The target is an antibiotic biosynthesis monooxygenase from Streptosporangiales.

Target sequence: MAATLMRIWRGWTRRSDADAYETYLLRTGLVGYTGVEGNRGVHMTRRDVGDNTEFCLVSLWDSWGAVRSFAGEDPALAVFYPEDDRFLVDRELVVSHYTIFDST

Starting nanobody, numbered sequentially along its chain: EVQLVESGGGVVQPGGSLRLSCAASGSIEDAYILAWYRQAPGKQRELVALISSDDITYSADSVKGRFTISRVNAKDTVYLQMNSLRPEDTALYYCYMITYEDGKRRYYWGQGTLVTVSS

Structure prediction before any mutation:
């Protein structure tokens, strides 16, 4: 099925922790996305911003039902794991969703 | 199982202040999200404010600068300080908590406390 929704989350680490956080995301965070029925992929990206590294996770979903399976009853809330507190110096608590009206 | 009980609602005039409390029956220290939601008559429930386990906060644009979420882990209580209240803030206010218990997310709602702002 084609994705109908895009979900965007951002978080920030110190630059010195960025490589460790990237490894953590690939080993634990990625499974959280791809293990959910109706997830159509995730793009995990980063860039340095001053003394920090900004991570931007863009995930694609078939339906709001699929997003709620991942995020819980209020899909606007970000999903966190206990280890995030060790890495993140800042993070979005409320995330953005976009309806995909066309893709190529 | 955790229970959440809200208090502090009431009737106030526009421009007034209220402080809502949400007492938890268990520890809130490990809750990774604590929140206040509200539901006005005939409207869908909406997010008002959040606080994370590391004390990062969020407030909805409609209340930003006027409402402040906080928590006191020693009292297992989360608060909503509401200042400069407006008639459109009239709603039933709910406390909400997300925890990890036994490797699973658990979600808890309070029963709500009514805030009425009348001119």
């Amino acid at each position: 099925m084609a994705a109908t929704l895009m979900r965007i989350w951002r978080g920030w680490t110190r630059r010195s922790d960025a490589d460790a956080y990237e490894t953590y995301l690939l080993r634990t965070g990625l499974v959280g996305y791809t293990g959910v029925e109706g997830n159509r992929g995730v793009h995990m990206t980063r860039r340095d911003v001053g003394d920090n590294t900004e991570f931007c996770l863009v995930s694609l979903w078939d339906s709001w039902g699929a997003v709620r399976s991942f995020a819980g009853e209020d899909p606007a809330l970000a999903v966190f794991y206990p280890e995030d507190d060790r890495f993140l110096v800042d993070r979005e608590l409320v995330v953005s969703h976009y309806t995909i009206f066309d893709s190529t | 199982e955790v229970q959440l009980v809200e208090s502090g609602g009431g009737v106030v005039q526009p421009g007034g202040s209220l402080r809502l409390s949400c007492a938890a029956s268990g520890s809130i220290e490990d809750a990774y999200i604590l929140a206040w939601y509200r539901q006005a008559p005939g409207k869908q429930r909406e997010l008002v404010a959040l606080i994370s386990s590391d004390d990062i906060t969020y407030s909805a644009d409609s209340v930003k600068g006027r409402f402040t979420i906080s928590r006191v882990n020693a009292k297992d209580t989360v608060y909503l300080q509401m200042n400069s209240l407006r008639p459109e803030d009239t709603a039933l206010y709910y406390c909400y908590m997300i925890t990890y218990e036994d490797g699973k997310r658990r979600y808890y709602w309070g029963q709500g406390t009514l805030v009425t702002v009348s001119s």

All structures and binding outcomes here are computed predictions, not measurements.

## Candidate 1

Do S to G at position 53, Y to N at position 100 and Y to L at position 107 strengthen the binder's hold?

Result: No, predicted binding weakens, and the starting design remains the reference. There, binder S53 hydrogen-bonds to target D85, Y100 engages target F80, Y81 and P82, and Y107 rests on target G72. Shrinking all three leaves no reliable pose, and no single substitution can be blamed.

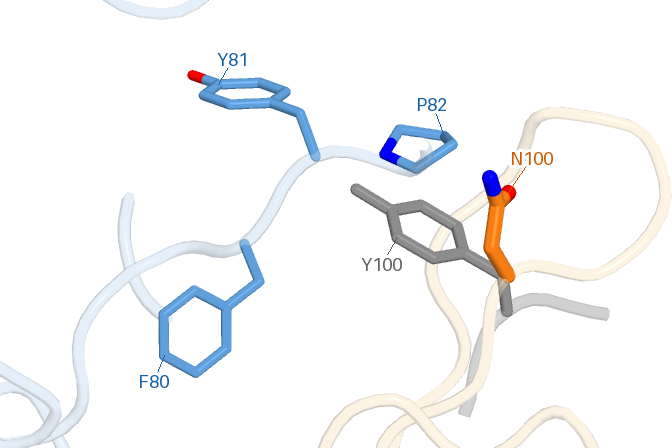
Y to N at position 100 (old side chain gray, new orange) beside target F80, Y81 and P82 (blue). Each close-up shows one of several predicted models, with close polar atoms joined by dashes; the discussion ignores those that don't recur across predictions.

## Candidate 2

Would E to S at position 29, D to S at position 30 and R to Y at position 106 raise or lower binding?

Result: Raise it, the prediction says, and this becomes the reference. None of these positions makes steady target contact, before or after. However, binder R105 gains a hydrogen bond to the target's F80 backbone and packing against Y81, suggesting an indirect benefit.

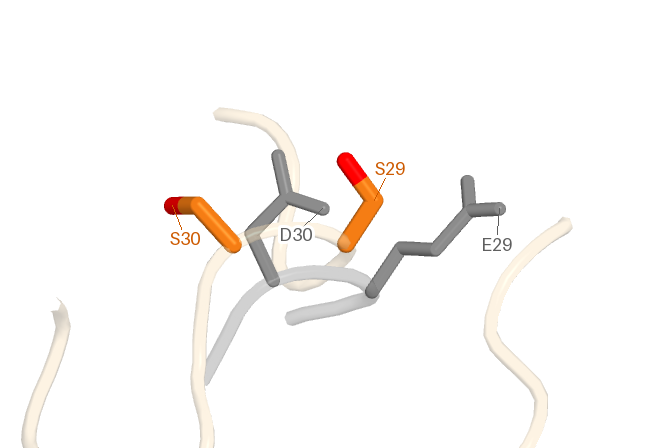
E to S at position 29 and D to S at position 30, with no target residue nearby.

## Candidate 3

Is the interaction reinforced by S to D at position 52, Y to F at position 58 and R to W at position 105?

Result: No, it is predicted to be severely undermined. In the reference, binder S52 and Y58 lie against target L93, while R105 bonds to the target backbone. The candidate cannot be placed confidently, and the three effects cannot be separated.

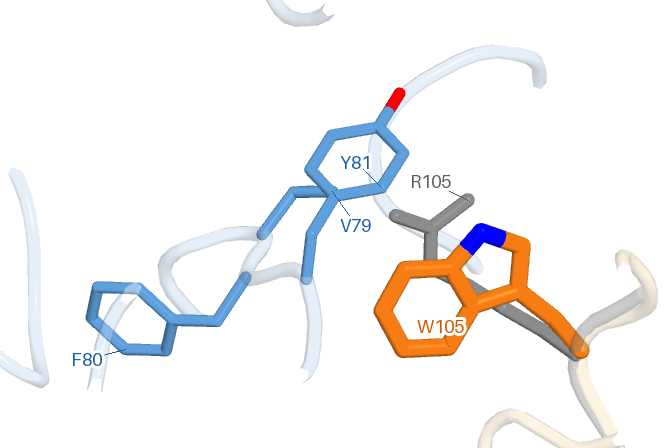
R to W at position 105, overlaid on the reference pose near target V79, F80 and Y81.

## Candidate 4

Does Y to V at position 58 tighten the binder's grip?

Result: No, modelled binding gets weaker. Binder Y58 covers L93 and V94 in a target loop. No dependable pose emerges with valine, which may be too short to span them.

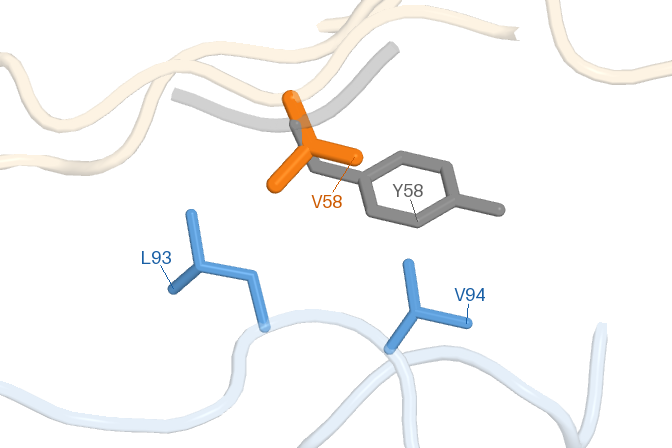
Y to V at position 58 beside target L93 and V94.

## Candidate 5

Would Y to L at position 58 raise or lower binding?

Result: Lower it sharply, by prediction. The pose is again uncertain. Leucine is hydrophobic and longer than valine, so target L93 and V94 may need the broad face of a ring.

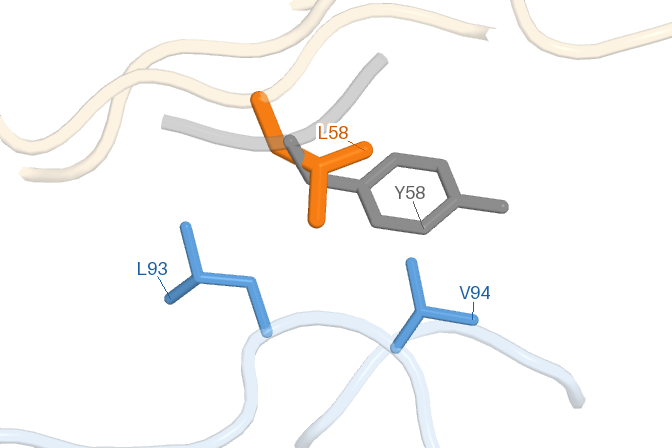
Y to L at position 58 beside target L93 and V94.

## Candidate 6

Is D to R at position 54 likely to reinforce the interaction?

Result: No, computed binding falls steeply. Binder D54 sits near the like-charged target D85 but forms a salt bridge with target R91. Arginine gives no trustworthy pose, and plausibly turns that bridge into repulsion.

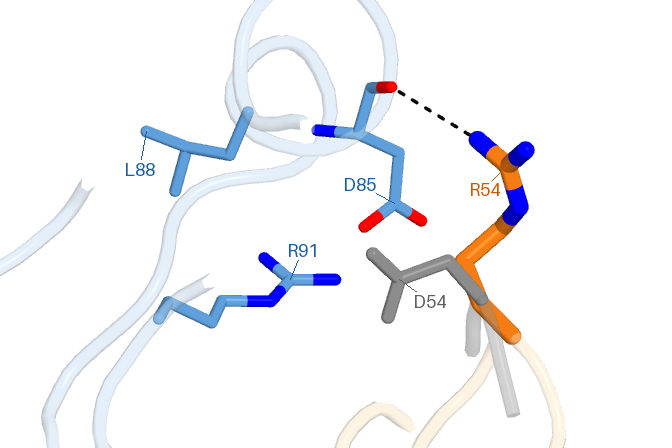
D to R at position 54 near target D85, L88 and R91.

## Candidate 7

Does R to W at position 105, on its own, strengthen binding?

Result: No, predicted binding is far weaker. Binder R105 hydrogen-bonds to the target's F80 backbone while lying against Y81. A rigid indole probably cannot do both, though the new complex is too uncertain to show this.

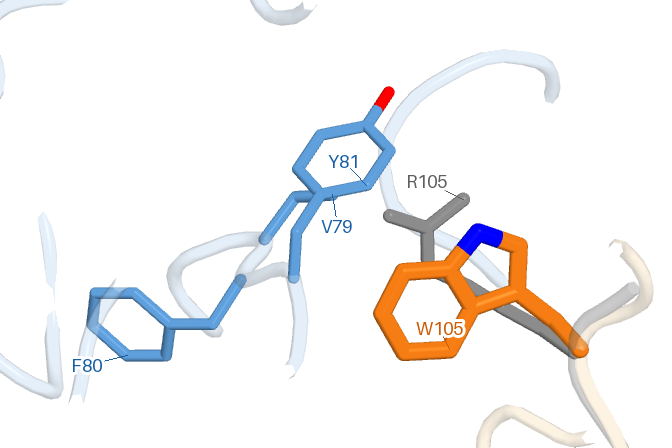
R to W at position 105, overlaid on the reference pose near target V79, F80 and Y81.

## Candidate 8

Would Y to I at position 32, T to V at position 57 and Y to T at position 100 raise or lower binding?

Result: A large drop is predicted. Binder Y32 and Y100 cover the target's F80 to P82 stretch, whereas T57 only grazes target L93. Losing two rings could explain why no clear pose emerges, but neither loss is isolated here.

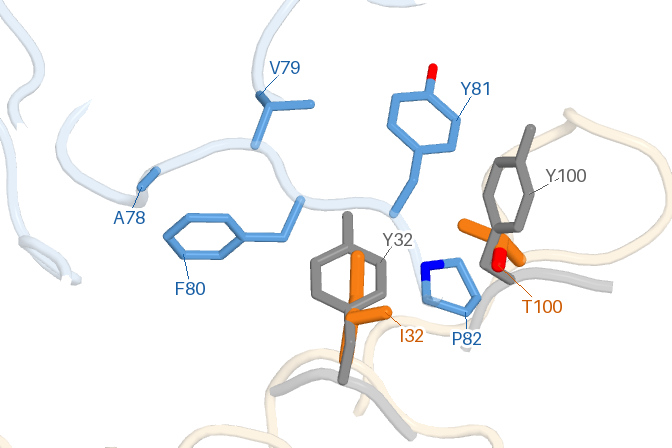
Y to I at position 32 and Y to T at position 100 along target A78 to P82.

## Candidate 9

Is the interaction reinforced by R to L at position 105?

Result: No, it is expected to suffer badly. Leucine's side chain cannot hydrogen-bond to the target's F80 backbone, and the binder finds no convincing placement. Together with the tryptophan result, this suggests arginine's reach and polar tip matter.

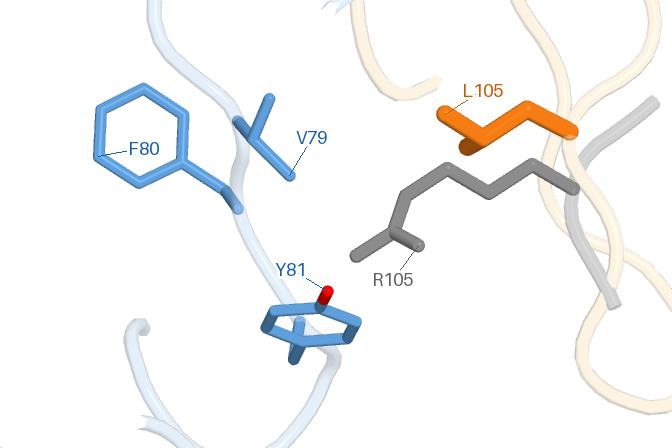
R to L at position 105 near target V79, F80 and Y81.

## Candidate 10

Does L to F at position 50 strengthen the hold?

Result: No, modelled binding becomes much weaker. Binder L50 fits against target L77 and L93. A larger ring may crowd this spot, although there is no reliable pose to check.

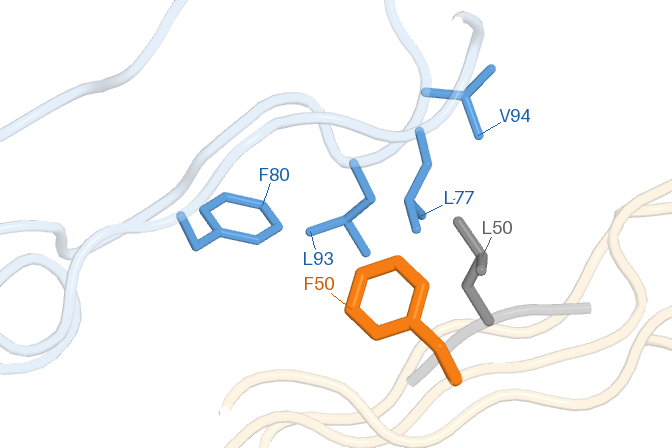
L to F at position 50 among target L77, F80, L93 and V94.

## Candidate 11

Would D to G at position 55 raise or lower binding?

Result: It is predicted to raise it, and the substitution joins the reference. Neither residue steadily touches the target, so contacts do not explain the gain. Glycine might let the CDR2 loop turn more easily.

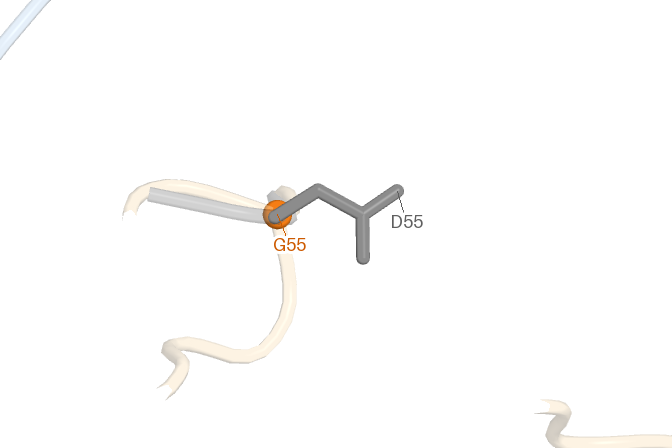
D to G at position 55, with no target residue nearby.

## Candidate 12

Is Y to L at position 100 likely to reinforce the interaction?

Result: No, computed binding drops greatly. Leucine keeps the contact with target P82 but loses Y81. Elsewhere, binder R105 loses packing against target V79, while binder D54 gains some against target D85. The ring's ability to span two target residues seems important.

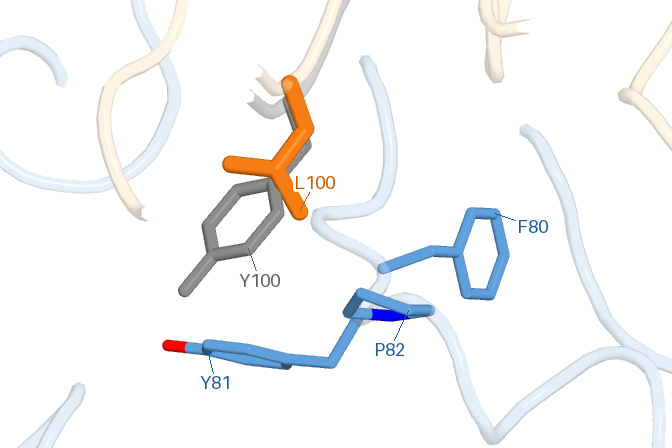
Y to L at position 100 beside target F80, Y81 and P82.

## Candidate 13

Does I to Y at position 33 strengthen binding?

Result: No, predicted binding weakens. Isoleucine only brushes target L77, F80 and L93, whereas tyrosine presses against them and hydrogen-bonds to the target's A78 backbone. Yet binder Y96 and W109 lose their packing against target L77 and E73, respectively. Those losses, or the cost of burying a hydroxyl, may outweigh the gains.

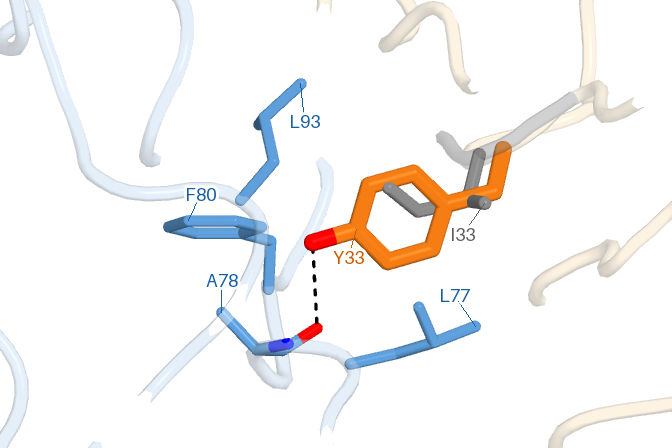
I to Y at position 33 among target L77, A78, F80 and L93.

## Candidate 14

Would S to Y at position 53, D to Y at position 54 and Y to M at position 58 raise or lower binding?

Result: Lower it greatly, according to the prediction. The substitutions remove the side chains that bond to target D85 and R91, along with the ring over target L93 and V94. No credible pose remains, and each substitution's share is unknown.

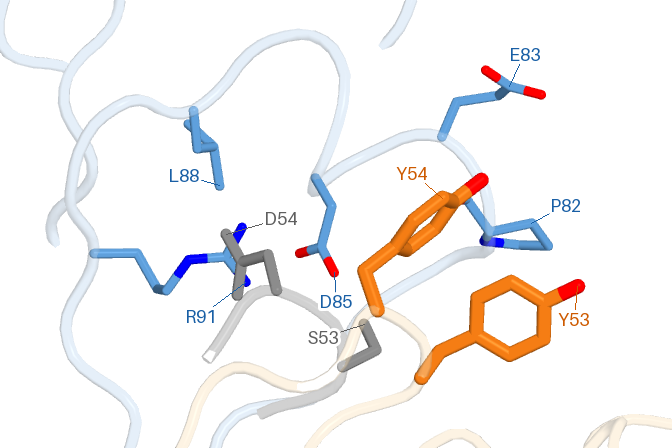
S to Y at position 53 and D to Y at position 54 near target P82, D85 and R91.

## Candidate 15

Is the interaction reinforced by D to G at position 54?

Result: No, modelled binding is far weaker. Glycine hardly reaches target D85, and the salt bridge to target R91 disappears. Relieving the like-charge contact apparently cannot repay that loss.

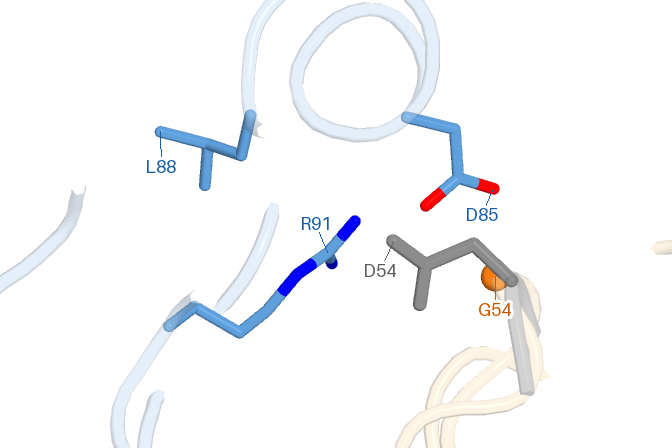
D to G at position 54 near target D85, L88 and R91.

## Candidate 16

Does D to L at position 54 improve the grip?

Result: No, predicted binding declines steeply. Leucine yields no settled pose and has no charge to pair with target R91. Arginine, glycine and leucine all fare poorly here, pointing to the missing carboxylate.

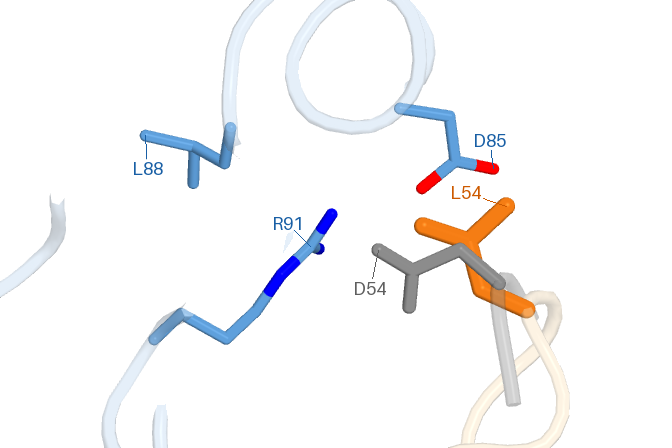
D to L at position 54 near target D85, L88 and R91.

## Candidate 17

Would I to F at position 33 raise or lower binding?

Result: Computed binding rises, making this the reference. Phenylalanine replaces glancing contacts with packing against target L77, A78, F80 and L93. Binder Y96 and R105 lose packing against target L77 and V79, respectively, but binder W109 stays against target E73. The contrast with tyrosine suggests that this nonpolar patch prefers a ring without a hydroxyl.

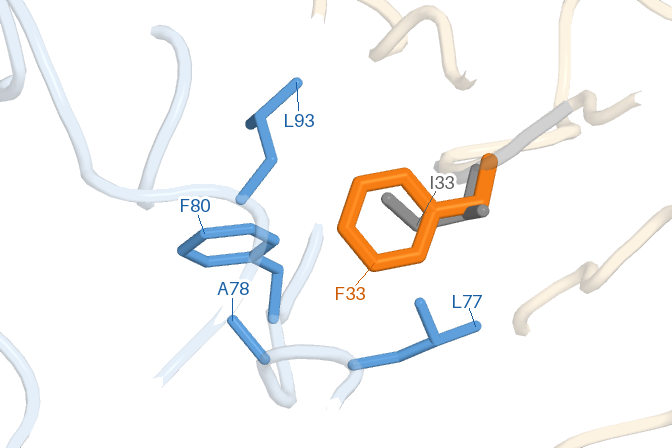
I to F at position 33 among target L77, A78, F80 and L93.

## What the target wants

Candidate 17 is the best design overall, with far better predicted binding than the start. It carries the new residues S29, S30, F33, G55 and Y106.

Final sequence: EVQLVESGGGVVQPGGSLRLSCAASGSISSAYFLAWYRQAPGKQRELVALISSDGITYSADSVKGRFTISRVNAKDTVYLQMNSLRPEDTALYYCYMITYEDGKRYYYWGQGTLVTVSS

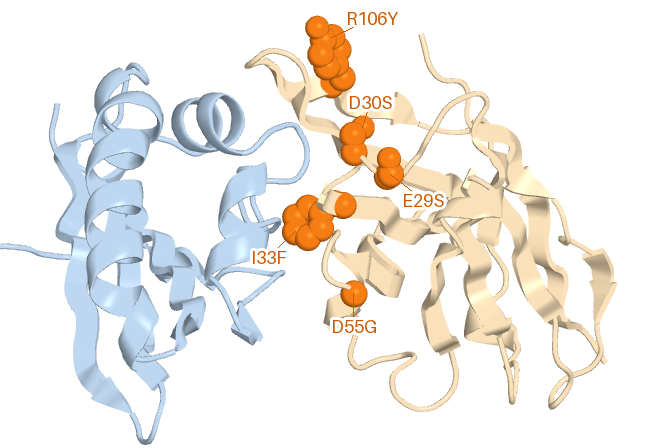
The final complex, with the target pale blue, the binder pale orange and the substituted side chains as orange spheres.

The predictions favor a hydrophobic center, with binder F33 and L50 against target L77 and L93. Around it they favor tyrosines: Y58 on target L93 and V94, Y100 on target Y81 and P82, and, less certainly, Y32 on target F80. They also favor two charged anchors, binder D54 for target R91 and binder R105 for the target's F80 backbone. Binder Y37, S53 and W109 hydrogen-bond to target D74, D85 and E73, respectively, though none is tested alone.

On the binder, the predictions argue against aliphatic replacements at 58 or 100, hydrophobic ones at 105, loss of the acid at 54, phenylalanine at 50 and tyrosine at 33. They reward filling a loosely packed spot with suitable chemistry, and they suggest that positions with no steady target contact can still help.